# Fitting a nanobody to an acidic site on a GYD domain

How does a binder grip a surface lined with carboxylates? This site on a GYD domain-containing protein from Burkholderiaceae spans a helix, a loop and neighboring strands, where acidic side chains mingle with a few basic and nonpolar ones. Charged groups are comfortable in water, so a partner that covers them has to offer something in return.

The target sequence: MPEFILMTRLSPEALRSPVNAEAHEERALERIARACPGVEWKHSYAMLGQYDFLDIFSAPDLQTAMRVSALMRTLGRAHSEVWPAIPRKDFHTIIAAMS

The starting binder, a nanobody (VHH): QWQLVESGGGLVQAGGSLRLSCTASGFISEFKIIGWYRQTAGNEREWVAFIIRDIGLIYADSVKGRFTISRDNAKNTVYLQMNSLKPEDTAVYYCAAKLGYRSVIKHWGQGTPVTVSS

Predicted structure:
């Protein structure tokens, strides 16, 4: 199943009330579980950069991954981006096929 | 530490019914998501039905209208009522649960085989 990287950044409003930010995230995650039951969470990290959270999940298709981002942006009240990803070693196979 | 034990599988004729049970060693009300997967030989496990925070029931399209998931918190048990069974429903059925909506770790039972003969 394809993997995706979810990068999330809390709004300034969310940073002023961490308890409320957690509540919004939980509502979004509950909706993701109901609307996207094929999603499997693989890793989750808090970060010290321009994004606050990095999560790795698998999903059956791009539409499902886009729904995850949309739910985080709406119910989660957070900016998010979703990037498709492959293991780095598999990238070498792609490059080799170009030669 | 969590243990989930499935029971109720067996051999059944097409069109028949079975009820699967999943009993937990801890309180099932602590799980954010609890439900059933199934697996046929040579394939990945696929989700079948979930209970989400006691307020949401979801079903895979292939089982909607035929299967019903329910829970009994007093007995610490989740049920899967499977009606109008088809040969395509033949699989090993697994109970699975998560403590958080984004939890990486799922707790699994050992599985209970179901065979639907034509």
């Amino acid at each position: 199943m394809p993997e995706f990287i979810l990068m999330t950044r809390l709004s300034p409003e969310a940073l002023r009330s961490p308890v409320n930010a957690e509540a919004h995230e939980e509502r979004a995650l509950e909706r993701i579980a109901r609307a996207c039951p094929g999603v499997e969470w693989k890793h989750s990290y808090a970060m010290l950069g321009q994004y606050d959270f990095l999560d790795i999940f698998s999903a059956p298709d791009l539409q499902t991954a886009m729904r995850v981002s949309a739910l985080m942006r709406t119910l989660g009240r957070a900016h998010s981006e979703v990037w498709p990803a492959i293991p780095r070693k598999d990238f070498h196979t792609i490059i080799a096929a170009m030669s | 530490q969590w243990q989930l034990v499935e029971s109720g599988g067996g051999l059944v004729q097409a069109g028949g019914s079975l009820r699967l049970s999943c009993t937990a060693s801890g309180f099932i009300s602590e799980f954010k998501i609890i439900g059933w997967y199934r697996q046929t030989a040579g394939n990945e496990r696929e989700w079948v039905a979930f209970i989400i925070r006691d307020i949401g029931l979801i079903y895979a399209d292939s089982v909607k209208g035929r299967f019903t998931i329910s829970r009994d918190n007093a007995k610490n048990t989740v049920y899967l009522q499977m009606n109008s069974l088809k040969p395509e429903d033949t699989a090993v059925y697994y109970c699975a649960a998560k403590l958080g909506y984004r939890s990486v770790i799922k707790h699994w039972g050992q599985g209970t085989p179901v065979t639907v003969s034509s």

Residues are numbered sequentially along each chain, not by an antibody scheme. Every structure here, and every judgment of whether binding rises, falls or holds, is computed rather than measured.

At the start, the binder meets the target with all three of its variable loops (CDR1 to CDR3) and with framework residues Tyr37 and Trp47. Each round mutates the working design, meaning the best variant so far, and compares the result with it.

Round 1. Arg102Trp replaces a CDR3 arginine that forms salt bridges with target Glu25 and Asp55 and rests against target Leu29 and Trp41. The complex is predicted to be far looser than with the working design. No reliable pose emerges, so the new contacts are unknown, but a neutral indole ring cannot replace either salt bridge.

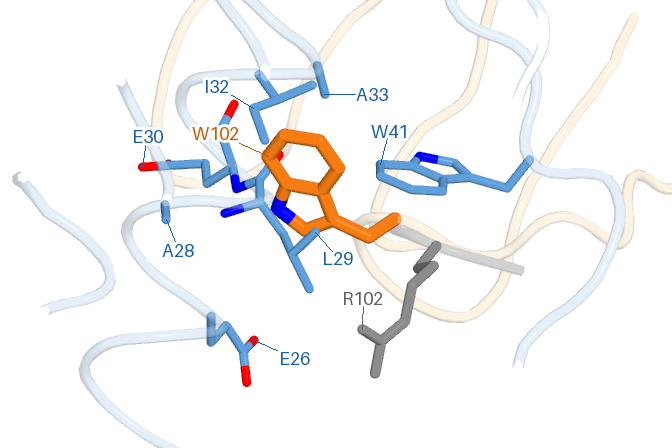
Arg102Trp overlaid on the earlier pose, with the old side chain gray, the new one orange, and target residues including Glu26, Leu29 and Trp41 blue. Each close-up shows one of several predicted models, with close polar atoms joined by dashes; a bond that most other predictions lack is treated as absent in the text.

Round 2. Tyr101Ser changes the neighboring CDR3 residue, whose ring lies across Glu26, Leu29 and Glu30 of the target helix. The predicted effect on binding is strongly detrimental, and the variant cannot be placed with confidence. Serine keeps a hydroxyl but has no ring, so it probably leaves this stretch of helix uncovered.

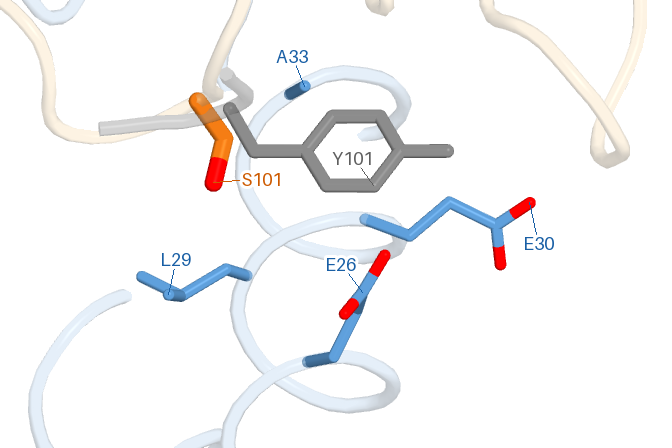
Tyr101Ser overlaid on the earlier pose, beside target Glu26, Leu29, Glu30 and Ala33.

Round 3. Arg102Leu puts a medium-sized hydrocarbon where the binder's arginine reaches target Glu25 and Asp55. This variant is expected to be a much weaker binder than the working design. Its pose is uncertain. Leucine might suit target Leu29 and Trp41, but nonpolar contact alone apparently does not make up for the charge pairing.

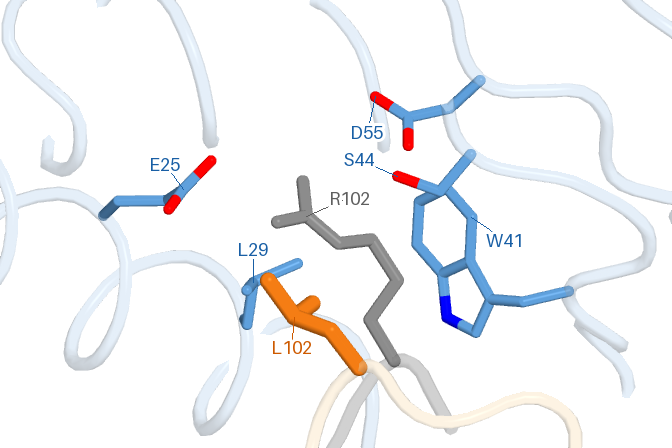
Arg102Leu on the earlier pose, among target Glu25, Leu29, Trp41 and Asp55.

Round 4. Arg102Val swaps the same doubly salt-bridged arginine for a short, branched side chain. Computed against the working design, the outcome is sharply negative for binding. There is no dependable structure to inspect, but valine lacks both the reach and the charge that presumably let arginine engage two acids at once.

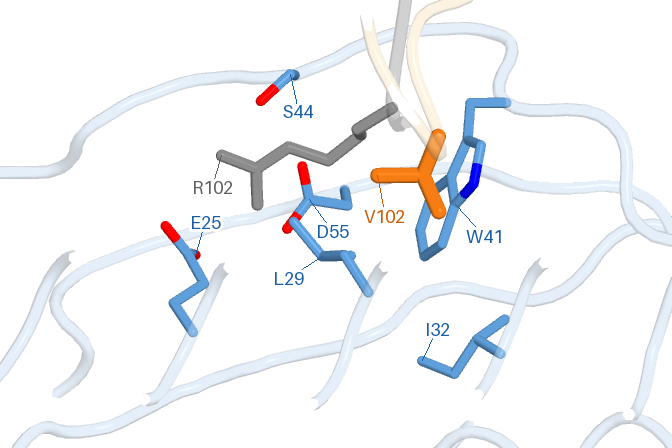
Arg102Val on the earlier pose, with target Glu25, Leu29, Trp41 and Asp55.

Round 5. Ile58Asn brings a polar amide to a CDR2 position that leans on target Arg34 and Pro37. The modelled complex is about as tight as before. Asparagine stays against Arg34 and hydrogen bonds to the backbone of target Ala33 and Arg34, but gives up Pro37. The gains and losses plausibly cancel, and the working design keeps isoleucine.

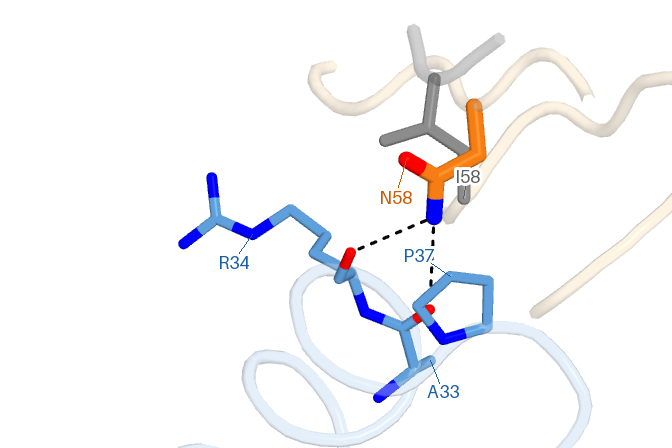
Ile58Asn beside target Ala33, Arg34 and Pro37.

Round 6. Lys32His + Arg102Tyr changes two basic binder residues: the CDR1 lysine paired with target Glu26, and the arginine paired with target Glu25 and Asp55. The computed effect on binding is severely unfavorable, with no trustworthy pose. Earlier rounds suggest that losing the arginine could be enough to explain this, so the histidine's part is unknown.

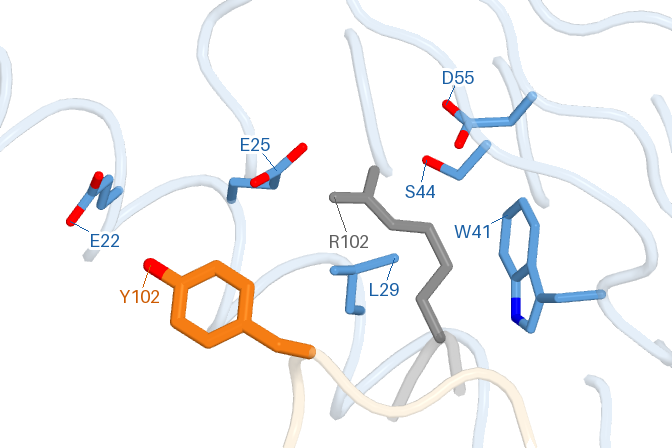
Arg102Tyr overlaid on the earlier pose, near target Glu25, Leu29, Trp41 and Asp55.

Round 7. Arg53Gly removes a CDR2 side chain that only grazes target Glu30. The variant is predicted to bind more weakly than the working design, and its placement is unresolved. So faint a contact does not explain the loss. The arginine may attract the acidic helix from a distance, or glycine may make the loop too flexible.

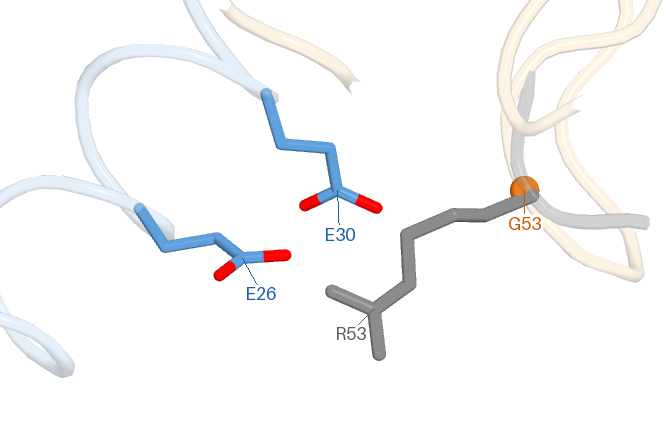
Arg53Gly on the earlier pose, with target Glu26 and Glu30.

Round 8. Tyr101Met exchanges the binder's ring over target Glu26, Leu29 and Glu30 for a flexible, sulfur-containing chain. The complex is expected to be much looser than with the working design. No clear binding geometry is found, but the result suggests that being hydrophobic is not enough at this position.

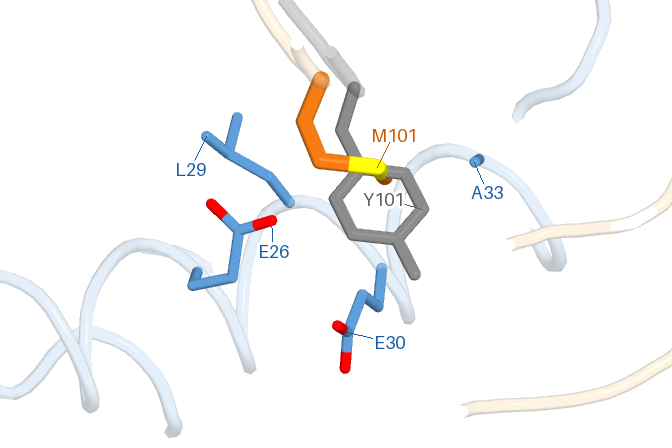
Tyr101Met next to target Glu26, Leu29, Glu30 and Ala33.

Round 9. Tyr101Leu offers a branched aliphatic side chain to the same three target residues that the tyrosine covers. The predicted effect is detrimental, though less so than with serine or methionine. The pose is again doubtful. Leucine's compact bulk may imitate part of the ring without supplying its broad, flat face.

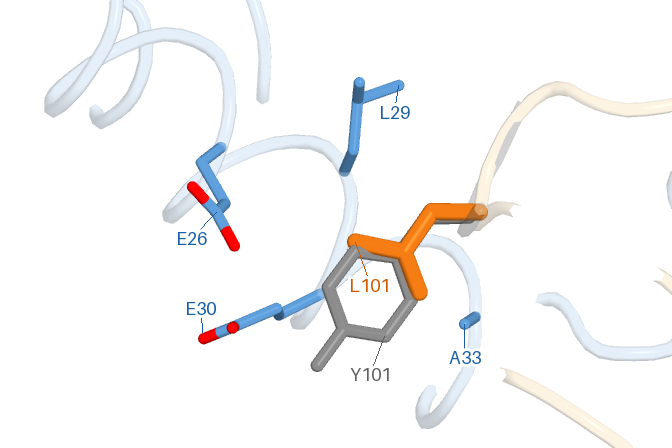
Tyr101Leu with target Glu26, Leu29, Glu30 and Ala33.

Round 10. Ile55Leu moves the branch point of a CDR2 side chain that sits against target Glu30. In predicted binding, this variant is much the same as the working design, which stays unchanged. Leucine makes no lasting contact with the target, suggesting that the isoleucine's contact with the glutamate is worth little.

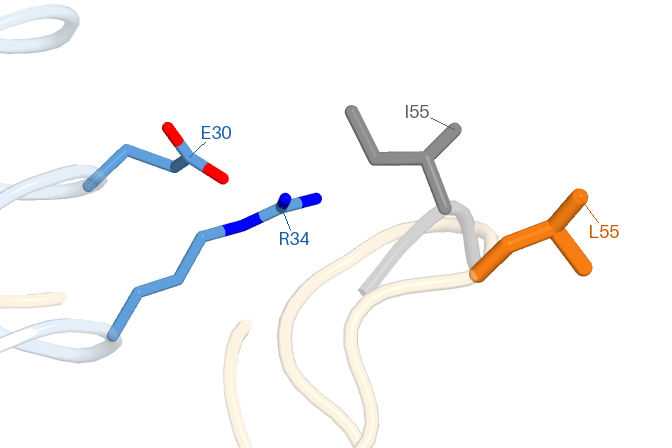
Ile55Leu near target Glu30 and Arg34.

Round 11. Tyr101Gly + Lys106Pro alters CDR3 twice, at the ring on the target helix and at a lysine salt-bridged to target Glu40. Against the working design, the computed outcome is heavily negative, and no firm pose results. Both side-chain interactions are removed, and glycine and proline could also reshape the loop. The two mutations' shares cannot be separated.

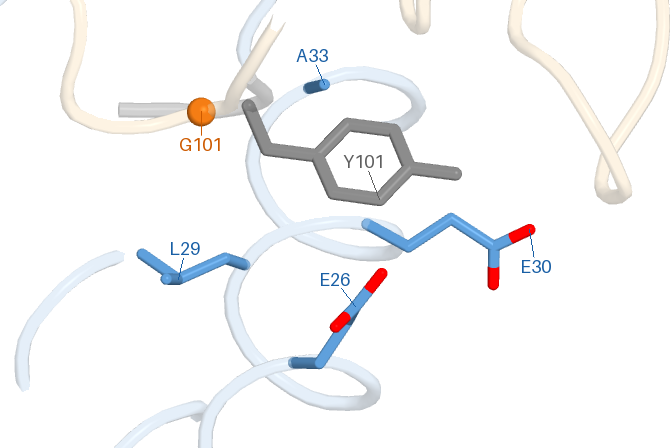
Tyr101Gly overlaid on the earlier pose, facing target Glu26, Leu29, Glu30 and Ala33.

Round 12. Ile55Asp puts a negative charge in place of the binder isoleucine that touches target Glu30. The complex is predicted to be tighter, and this variant becomes the working design. The binder's new Asp55 forms a salt bridge with target Arg34. That pairing, open to neither isoleucine nor leucine, probably explains why an acid helps on a largely acidic site.

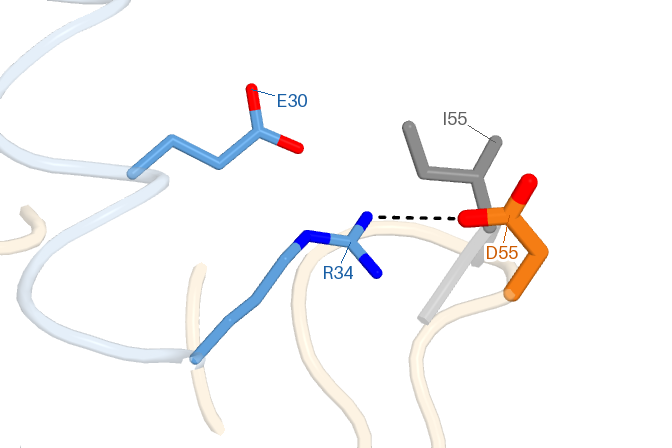
Ile55Asp with target Glu30 and Arg34.

Round 13. Gly56Tyr adds a large ring at the next CDR2 position, where glycine just brushes target Arg34. The modelled effect on binding is neutral, so glycine stays. Tyrosine settles against Arg34, but binder Asp55 loses its salt bridge to that residue, and binder Asp54 ends up near the like-charged target Glu30. The added packing seems to be offset by poorer electrostatics.

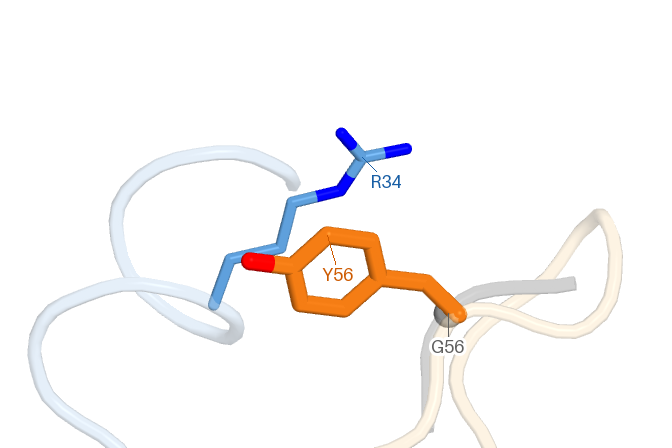
Gly56Tyr beside target Arg34.

Round 14. Arg53Leu + Tyr101Gln changes two binder residues facing the helix. In the working design, Arg53 now pairs with target Glu30 while lying near target Arg34, and Tyr101 still covers target Glu26, Leu29 and Glu30. The variant is expected to be a far weaker binder, and it has no convincing pose. Other single mutations at both positions lower predicted binding, so either change could contribute.

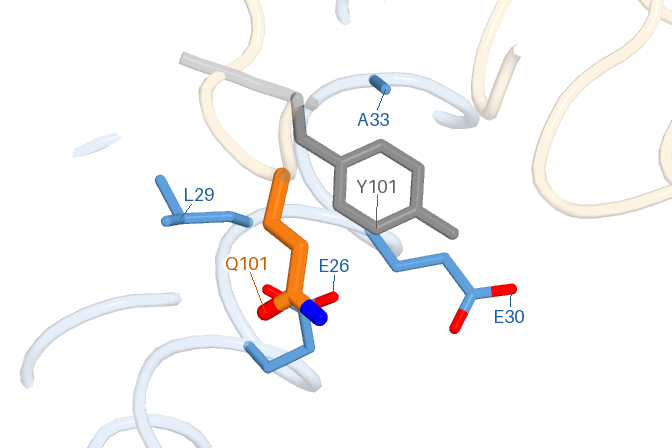
Tyr101Gln on the earlier pose, alongside target Glu26, Leu29, Glu30 and Ala33.

Round 15. Tyr101Arg places a positive charge where the binder's ring meets target Leu29 and two acids, Glu26 and Glu30. Computed against the working design, the result is strongly negative for binding. The structure is too uncertain to show new contacts. Despite the nearby glutamates, this spot appears to reward the shape of a ring more than an opposite charge.

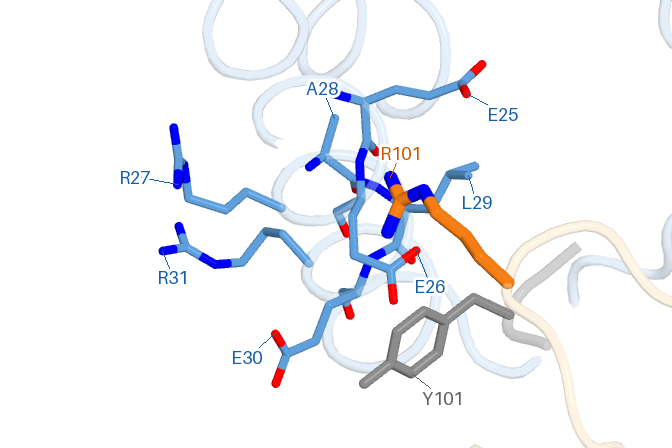
Tyr101Arg overlaid on the earlier pose, along target residues Glu25 to Arg31.

Round 16. Ile58Val trims one carbon from a binder side chain that, in the current working design, rests on target Pro37. The modelled complex is tighter, and the mutation is carried forward. Valine touches both Arg34 and Pro37 of the target, and binder Trp47 gains contact with target Gly38. The smaller side chain may let the surfaces settle closer while keeping the proline contact that asparagine gives up.

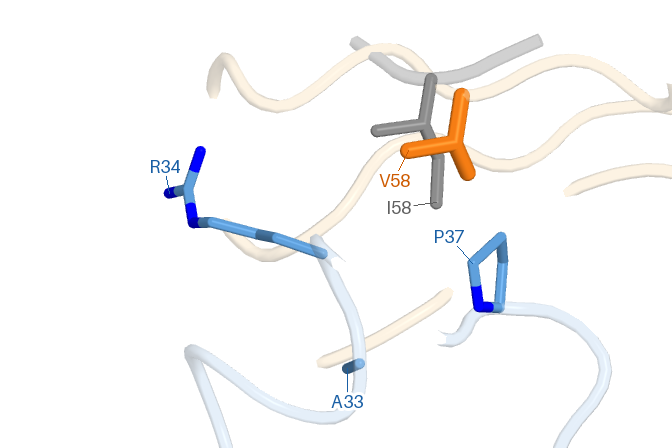
Ile58Val next to target Ala33, Arg34 and Pro37.

Round 17. Glu30Arg + Lys106Thr reverses the charge of the binder's own Glu30, a CDR1 residue with no stable target contact, and replaces the CDR3 lysine paired with target Glu40. The predicted effect is favorable, and both mutations join the working design. Neither new residue touches the target consistently. Instead, binder Lys98 takes over the salt bridge to Glu40 and binder Val104 gains contact with target Trp41, while binder Lys32 loses its bridge to target Glu26. A resettled CDR3 or a more positive net charge could be responsible, and neither mutation can be credited alone.

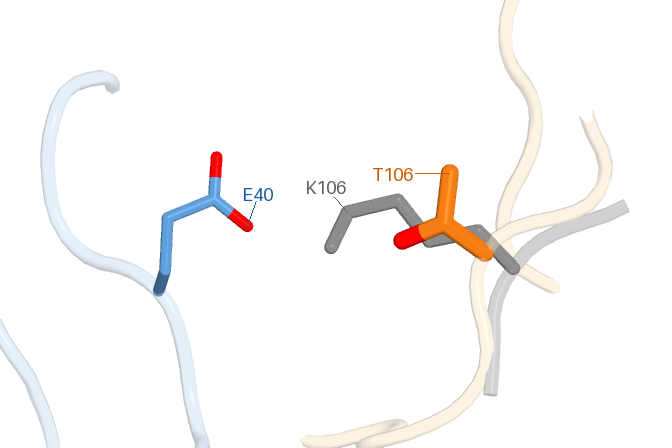
Lys106Thr with target Glu40.

The best design of the series carries Glu30Arg + Ile55Asp + Ile58Val + Lys106Thr. It is predicted to bind far better than the starting design, and its interface is modelled with confidence.

Its sequence: QWQLVESGGGLVQAGGSLRLSCTASGFISRFKIIGWYRQTAGNEREWVAFIIRDDGLVYADSVKGRFTISRDNAKNTVYLQMNSLKPEDTAVYYCAAKLGYRSVITHWGQGTPVTVSS

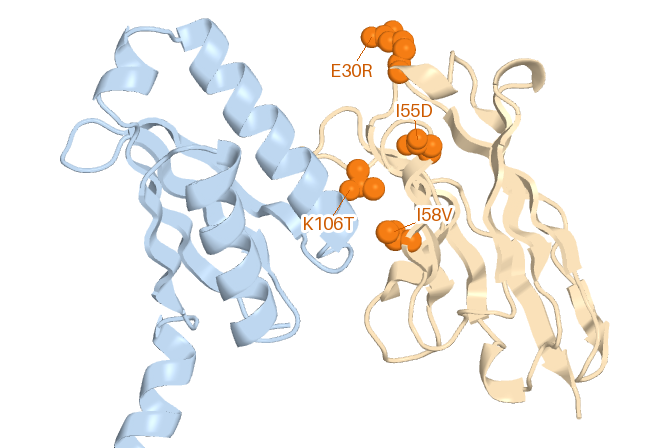
The whole final complex, with the target pale blue, the binder pale orange, and side chains that differ from the start as orange spheres.

So what does this target want from a binder? Above all, the predictions favor a tyrosine and an arginine side by side in CDR3. Tyr101 covers target Glu26, Leu29 and Glu30, and also makes a backbone hydrogen bond to target Trp41. Arg102 bridges target Glu25 and Asp55 while lying against Leu29 and Trp41. Every variant that replaces either one has weaker predicted binding, usually by a wide margin.

Around that pair, the predictions favor charges matched to local partners: binder Arg53 with target Glu30, binder Asp55 with target Arg34, and a binder lysine with target Glu40, which also accepts a hydrogen bond from binder Tyr37. Nonpolar side chains complete the modelled fit. Binder Trp47, Phe50 and a small Val58 gather around target Pro37, binder Ile52 lies on target Ala33 and Arg34, and binder Val104 runs along the target strand from Trp41 to His43.

The same predictions argue against trading the ring at binder position 101 for a small, aliphatic or basic side chain, removing the charge at 102, or cutting 53 down to glycine. They also show no benefit from contacts that come at the expense of existing ones, as with tyrosine at 56 or asparagine at 58. What they favor is an intact tyrosine and arginine pair, with local charge pairing and close packing around it.